The target was a Knr4/Smi1-like domain-containing protein from Methanomicrobiaceae, possibly a single domain of it. Its binding site was a surface of helices and loops, mixing exposed aromatic side chains with charged ones, and the binder was a nanobody (VHH).

Target sequence: MLAMKKIHWENTEKKRDDFDELIPCIEKAFLLTFPEDFKTCAIENGGGSPSPCRFNVENKKEKKFTKLLSLNPRSKDFFWRHYVAAGWHPLGYRGDPYPIAQDAEGNYICLDYEGCYPPKIVYVTAKWATTGWKTIISDSFSAFLKMLY

Starting nanobody: QVQLVESGGGSVQAGGSLRLSCAASGKTSSIRIMGWFRQAPGKEREGVAALLKSGGLTYYADSVKGRFTVSLDNAKNTVYLQMNSLKPEDTALYYCAAIQLNRRNPYGNERTVYWGQGTQVTVSA

The two are predicted to dock like this:
């Protein structure tokens, strides 16, 4: 029997007692439903950094997951500023991916709702490019976490 | 379609104040986020301030926090940027931006970003 990898989270924010009430308000405001595996993790570990933290994006160089964005609107790591930044490209590009984490280069790990539920996990470069700016990493947040080494 | 028209830019001495306005027109009912970006010569465009129309959630870049205030008049679909204690470093072309959200499917959204033409702010030493 394969043991499940255990991820250790450092520098996590204090968990809000009212997340059960707050998260539905966020979902309504942004017209989306967070997948349960991400939501459960973000409630406990928002703002934190995972160990192990390395992952691969297709056949590209390895990346380092450095920060899980927060679902707490009062946090400096609240995802919405990155949600705005990731979607507001100067050429008017429409950004569908929803940022949930950052890597060491300042690029984003995002929920992609373009397909069906649950959303896929995609890697999005902070700088826009004609090609290669969005790359599928995994079929779910849980699957993505299992990729960390 | 959504059109954004900025106004209120101009020249001011350091320490001064300006108030930018951005009026949205067209199909504005699905606009959820409005905000301000700026671009100085030779620099990348950066986010300055933004506001979520429902709930009043705001964002400020660290460089402007405490000096700038974003606000919204919902009846006029107009977002404002009150800029106080202006510095020469604030000199830039300021763009209004709006994010329209629509359902893509029952679980996620599709977003469209609209940009204004920009209004110049110049702060002299």
């Amino acid at each position: 029997m394969l043991a499940m990898k255990k991820i250790h989270w450092e520098n996590t924010e204090k968990k809000r007692d009212d997340f059960d009430e707050l998260i539905p308000c966020i979902e309504k405001a942004f017209l989306l439903t967070f997948p349960e595996d991400f939501k459960t993790c973000a409630i406990e570990n928002g703002g934190g950094s995972p160990s192990p933290c390395r992952f691969n994006v297709e056949n590209k160089k390895e990346k380092k997951f450095t920060k899980l964005l927060s679902l707490n609107p009062r946090s400096k790591d609240f995802f919405w500023r990155h949600y705005v930044a990731a979607g507001w490209h100067p050429l008017g590009y429409r950004g569908d991916p929803y940022p949930i984490a950052q890597d060491a280069e300042g690029n984003y790990i995002c929920l992609d709702y373009e397909g069906c539920y649950p959303p896929k996990i995609v890697y999005v470069t902070a700088k826009w490019a004609t090609t290669g700016w969005k790359t599928i990493i995994s079929d779910s947040f849980s699957a993505f976490l299992k990729m960390l080494y | 379609q959504v059109q954004l028209v900025e106004s209120g830019g101009g020249s001011v001495q350091a320490g001064g104040s300006l108030r930018l306005s951005c009026a949205a027109s067209g199909k504005t009912s699905s606009i959820r986020i409005m905000g301000w970006f700026r671009q100085a010569p030779g620099k990348e465009r950066e986010g300055v301030a933004a506001l979520l129309k429902s709930g009043g959630l705001t964002y400020y870049a660290d460089s402007v926090k405490g000096r700038f205030t974003v606000s919204l008049d919902n009846a006029k679909n107009t977002v404002y940027l009150q800029m106080n204690s202006l510095k020469p470093e604030d000199t830039a072309l300021y763009y209004c931006a709006a994010i329209q959200l629509n359902r893509r499917n029952p679980y996620g959204n599709e977003r469209t970003v609209y940009w204004g033409q920009g209004t110049q702010v110049t702060v002299s030493a």

All structures and outcomes here were predicted by computation, and none was checked by experiment. Residues are numbered sequentially along each chain, not by an antibody scheme.

At the start, the nanobody's CDR1 and CDR2 loops gathered around target Trp80, its framework covered target Val84 and Trp88, and CDR3 reached from target Phe30 and Leu31 to Asp96 and Tyr117. Each trial was built on and compared with the best design so far, called the baseline.

Trial 1, Ile33Thr/Gly55Phe, was expected to enhance affinity. In CDR1, isoleucine had rested against target Trp80 and Tyr83; threonine left Tyr83 but stayed on Trp80 and added a hydrogen bond to it. In CDR2, glycine had made no stable contact, whereas phenylalanine reached Cys25 and Ile26 on a target helix. Either the new bond or the burial of that nonpolar patch could have helped, and both changes entered the baseline.

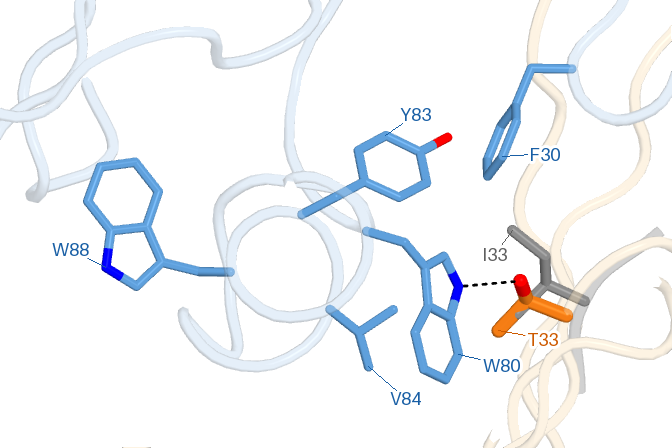
Ile33Thr near target Trp80 and Tyr83, with the old side chain in gray, the new one in orange and target residues in blue. Only one of the repeated predictions is pictured each time, with dashes for its possible hydrogen bonds; the text counts only contacts that most of the models share.

Trial 2, Leu51Phe/Leu52Asn/Phe55Trp, left predicted affinity about the same, so the baseline stood. The larger ring of binder Trp55 spread onto target Leu22, Ala29 and Pro73, while polar Asn52 kept target Trp80 but gave up Phe30. Binder Phe51 found no lasting partner. Gains and losses may have cancelled.

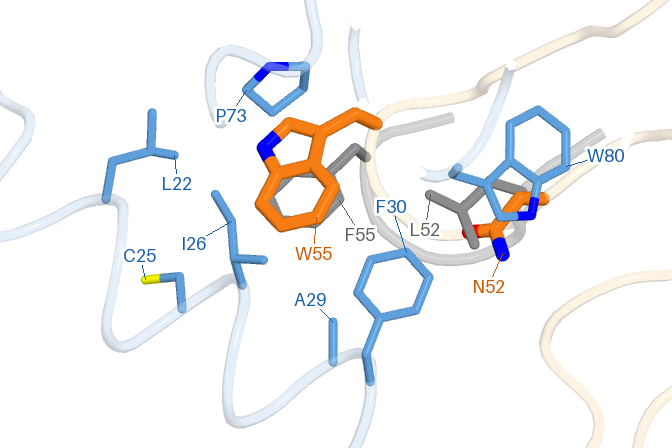
Phe55Trp and Leu52Asn with target Cys25, Ile26, Phe30 and Trp80.

In trial 3, Leu51Phe/Ile99Val/Leu101Thr made no appreciable difference to expected affinity and was not kept. In CDR3, residue 99 switched from target Tyr83 to Trp88, and residue 101 from target Phe30 to Leu31. Each smaller side chain thus traded one hydrophobic neighbour for another, while binder position 51 still only grazed target Trp80.

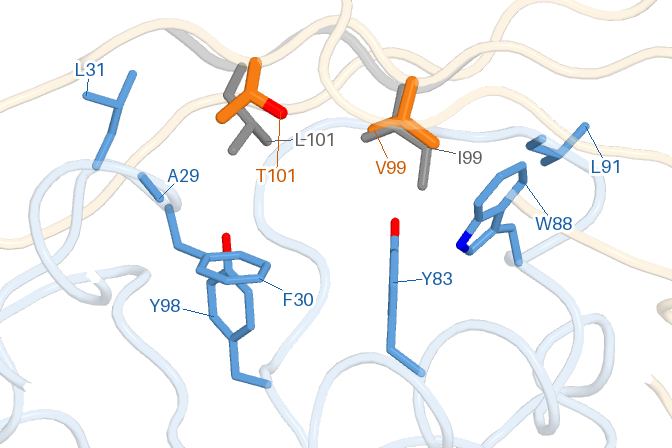
Leu101Thr and Ile99Val with target Phe30, Leu31, Tyr83 and Trp88.

Trial 4, Leu101Ile/Arg103Asp, was expected to reduce affinity and was discarded. Binder Ile101 held target Phe30 and added Leu31. Binder Arg103, however, had lain along that leucine and hydrogen-bonded to its backbone, and aspartate hardly reached it. Losing a long hydrogen-bond donor seemed the likelier cause.

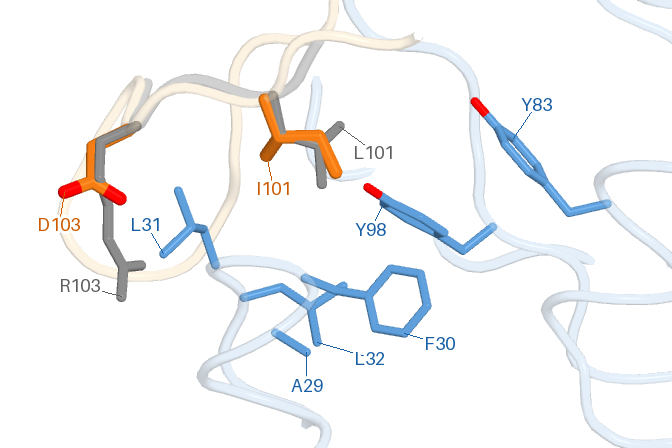
Leu101Ile and Arg103Asp beside target Phe30 and Leu31.

With Leu52Val/Leu57Phe in trial 5, the prediction was a large reduction in affinity, and the baseline stayed. The shorter binder Val52 lost target Phe30, and residue 57 left target Pro73 and Phe78 for Arg81. Binder Thr33 and Ala50 also stopped packing against target Trp80, and Ala50 lost target Val84, suggesting a disturbance beyond the two changed residues.

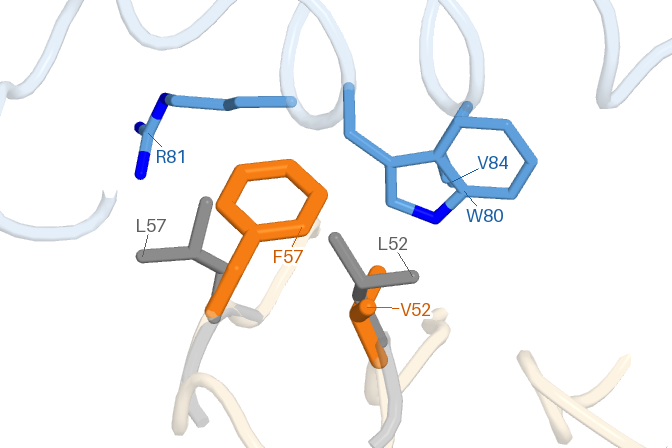
Leu57Phe and Leu52Val near target Trp80, Arg81 and Val84, with the old binder laid onto the new pose.

Trial 6, Phe55Leu/Gly108Asp, was predicted to leave affinity essentially unchanged and was set aside. Binder Leu55 met target Ala29 instead of Cys25 and Ile26, so it still covered part of the same helix. Binder Asp108 leaned on target Tyr113, which glycine had only brushed, without evident net benefit.

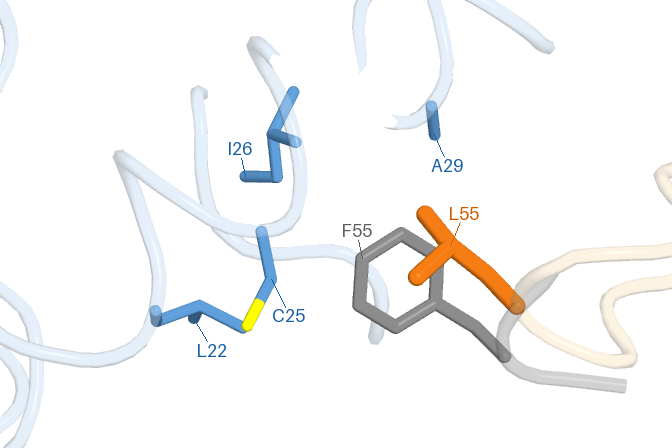
Phe55Leu beside target Leu22, Cys25, Ile26 and Ala29.

Trial 7 introduced Leu52Phe/Leu57Glu, which was expected to reduce affinity sharply and was dropped. Binder Glu57 formed a salt bridge with target Arg81 but left Phe78, and binder Phe52 lost target Phe30 despite its size. Binder Ala50 and Tyr59 both came away from target Trp80. The new charge pair apparently could not make up for a poorer fit around that ring.

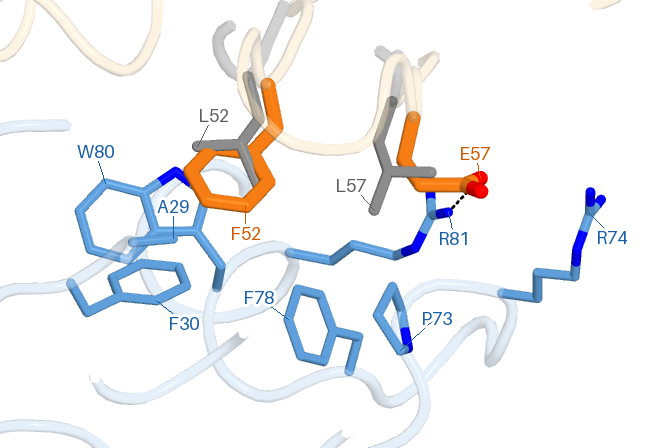
Leu57Glu and Leu52Phe among target Phe30, Phe78, Trp80 and Arg81.

Trial 8, Thr58Leu/Leu101Phe, reduced predicted affinity and was not adopted. Binder residue 58 remained at the fringe of target Trp80 and Arg81, while binder Phe101 kept target Phe30 and added Leu31. These contacts did not explain the decline.

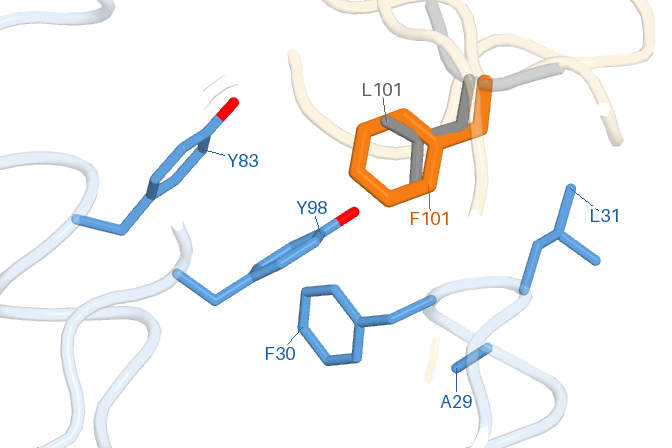
Leu101Phe near target Phe30, Leu31 and Tyr83.

In trial 9, Arg104Gly/Gly108Leu was expected to reduce affinity, leaving the baseline in place. Binder Leu108 gained target Tyr113, but removing the arginine ended its contact with target Glu114, and neighbouring binder Arg103 lost its hold on target Leu31. A flexible glycine at position 104 may have loosened this part of CDR3.

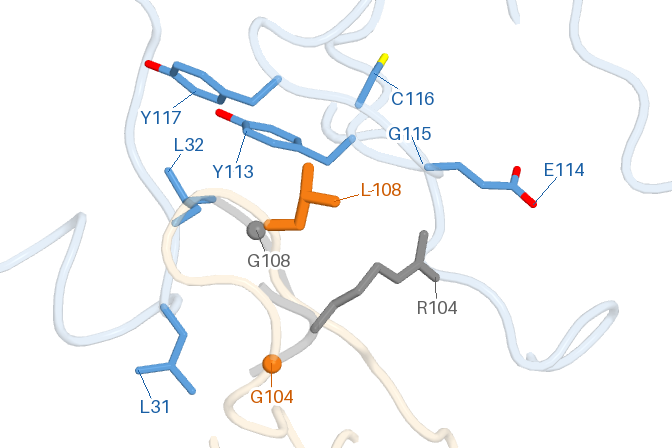
Gly108Leu and Arg104Gly with target Leu31, Tyr113 and Glu114.

Trial 10, Leu52Val/Asn102Leu/Arg103Met, was predicted to reduce affinity greatly and was rejected. Binder residue 102 stayed marginal, and methionine could not replace arginine's hydrogen bond to the backbone of target Leu31. Binder Val52 kept both target Phe30 and Trp80 this time, yet binder Thr33 lost its bond to that tryptophan, and binder Ala50 again parted from it. As in trials 5 and 7, the damage may have centred on this ring.

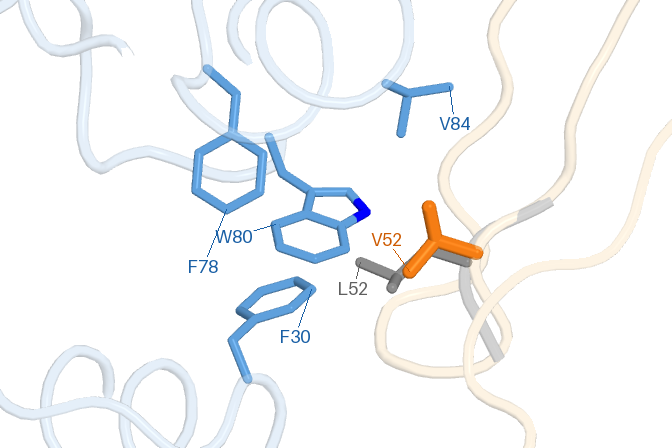
Leu52Val among target Phe30, Phe78, Trp80 and Val84.

In trial 11, Ile99Leu/Glu110Arg/Arg111Ser was expected to enhance affinity. Binder Leu99 spanned target Tyr83 and Trp88, where isoleucine had reached only Tyr83, and binder Val113 also settled against Trp88. Binder Arg111 had touched target Tyr83, Pro97 and Tyr98 and formed a salt bridge with Asp96; serine replaced all this with side-chain and backbone hydrogen bonds to Asp96. Binder residue 110, without a stable partner in the baseline, now just skimmed that aspartate. Better aromatic packing and a compact polar partner might have outweighed the lost contacts, though no change was tested alone. All three were carried forward.

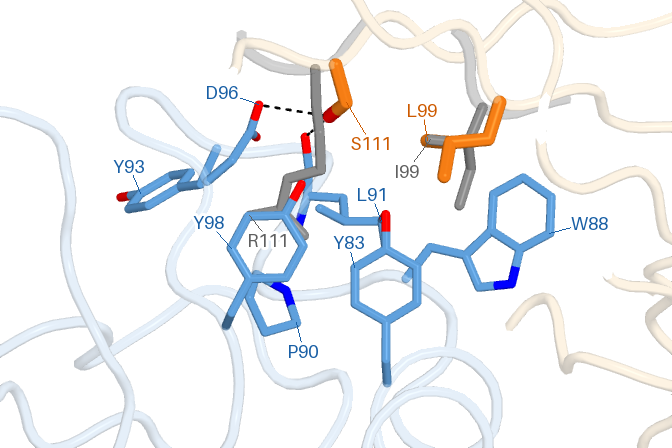
Arg111Ser and Ile99Leu with target Tyr83, Trp88, Asp96 and Tyr98.

Trial 12, Arg32Asn/Leu57Thr, enhanced predicted affinity and became the baseline. Binder Asn32 preserved the hydrogen bond that arginine had made to the backbone of target Ala29. Binder Leu57 had lain against target Pro73, Phe78 and Trp80; threonine stayed on Trp80 and hydrogen-bonded to the Pro73 backbone. Binder Leu52 picked up target Phe78, and the backbone of binder Thr58 bonded to target Arg81. A small hydroxyl-bearing residue may have suited this spot better than the larger phenylalanine or glutamate, although each came with another change.

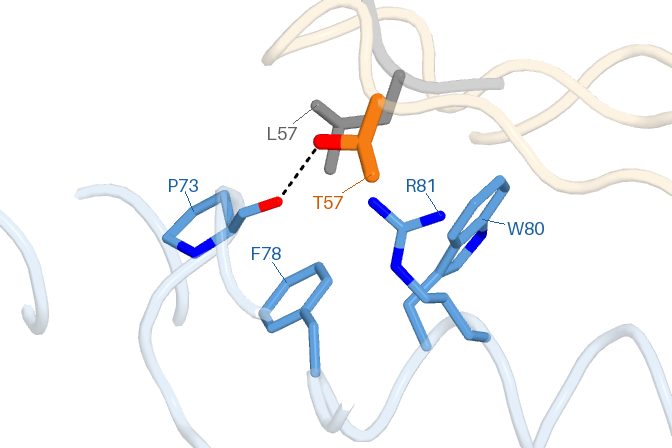
Leu57Thr beside target Pro73, Phe78, Trp80 and Arg81.

For trial 13, Phe55Leu/Arg104Lys, expected affinity held level and the baseline was retained. Binder Phe55 had by now covered target Leu22, Cys25, Ile26 and Pro73, of which leucine kept only Pro73. Binder Lys104 gave up target Arg94 but bonded to the backbone of Glu114. Both positions seemed tolerant of chemically similar replacements.

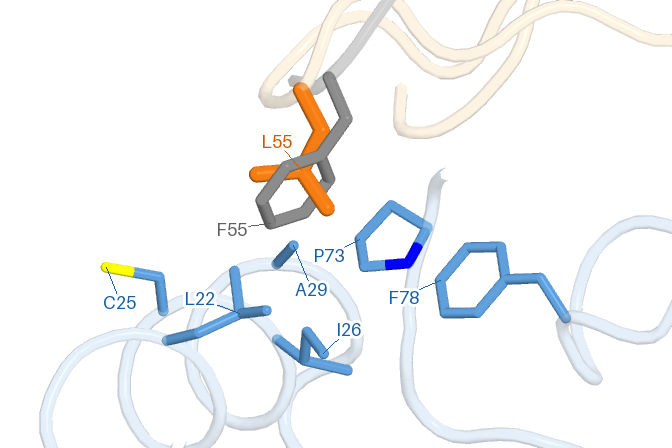
Phe55Leu near target Leu22, Cys25, Ile26 and Pro73.

Trial 14, Tyr107Arg/Gly108Leu, had little effect on modelled affinity and was not taken up. Binder Arg107 preserved tyrosine's packing against target Thr33 and Tyr117, along with a backbone-to-backbone bond to that threonine, which needed no particular side chain. Binder Leu108 added target Tyr113, Cys116 and Tyr117. Its tolerance here pointed toward Arg104Gly as the problem in trial 9, though the baselines differed.

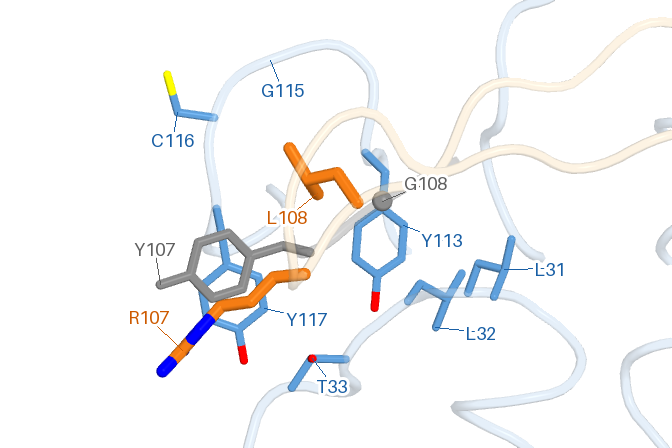
Tyr107Arg and Gly108Leu with target Thr33, Tyr113, Cys116 and Tyr117.

Trial 15, Thr33Val/Thr58Leu, was expected to reduce affinity and was discarded. Valine, similar to threonine in shape but lacking its hydroxyl, still touched target Trp80 but lost the hydrogen bond to it and the contact with Trp88. Binder Leu58 kept the backbone bond to target Arg81. The missing hydroxyl was a plausible cause, but Thr58Leu had also accompanied the decline in trial 8 and could have contributed.

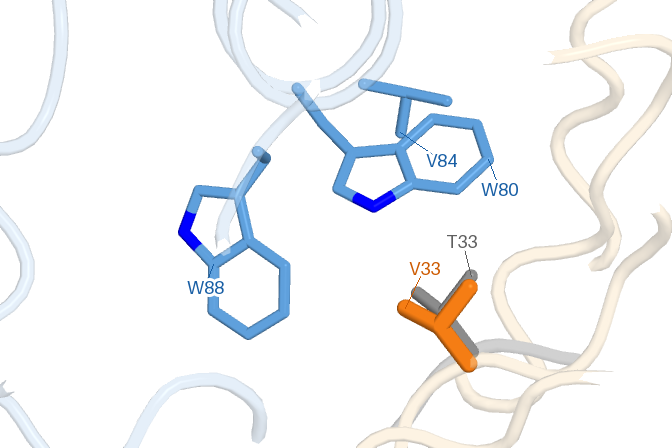
Thr33Val beside target Trp80, Val84 and Trp88.

The best design overall came from trial 12 and carried Arg32Asn/Ile33Thr/Gly55Phe/Leu57Thr/Ile99Leu/Glu110Arg/Arg111Ser. Together these changes were expected to enhance affinity greatly over the start, and the interface was predicted with confidence.

Final nanobody: QVQLVESGGGSVQAGGSLRLSCAASGKTSSINTMGWFRQAPGKEREGVAALLKSFGTTYYADSVKGRFTVSLDNAKNTVYLQMNSLKPEDTALYYCAALQLNRRNPYGNRSTVYWGQGTQVTVSA

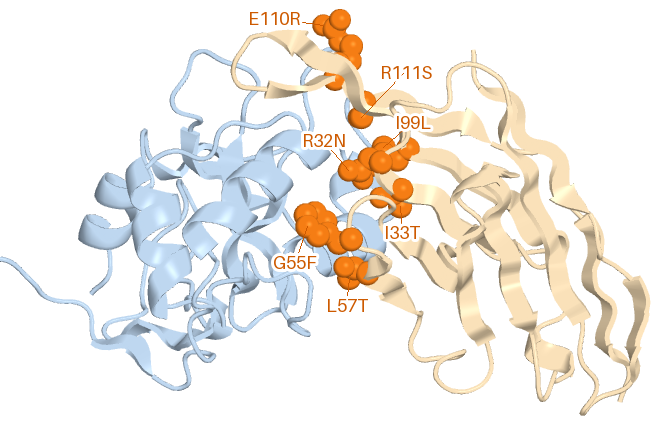
The whole final complex, with the target in pale blue, the binder in pale orange and side chains that differ from the start as orange spheres.

The predictions favored a binder that enclosed target Trp80 with Thr33, Ala50, Leu52, Thr57 and Tyr59, combining nonpolar packing with small hydrogen-bonding side chains at positions 33 and 57. They also favored a hydrophobic residue at binder position 55, where phenylalanine, tryptophan and leucine appeared in comparable designs. In CDR3, the preferred arrangement had leucine at 99 between target Tyr83 and Trp88, serine at 111 against target Asp96, and long basic side chains at 103 and 104 beside target Leu31 and Glu114.

Because changes always came in groups, what to avoid remained an inference. The poorer designs carried valine or phenylalanine at binder position 52, phenylalanine or glutamate at 57, valine at 33, leucine at 58, isoleucine or phenylalanine at 101, or a nonbasic residue at 103 or 104. Extra contacts alone did not reliably raise predicted affinity, and the clearest warning sign, shared by every large decline, was binder Ala50 pulling away from target Trp80.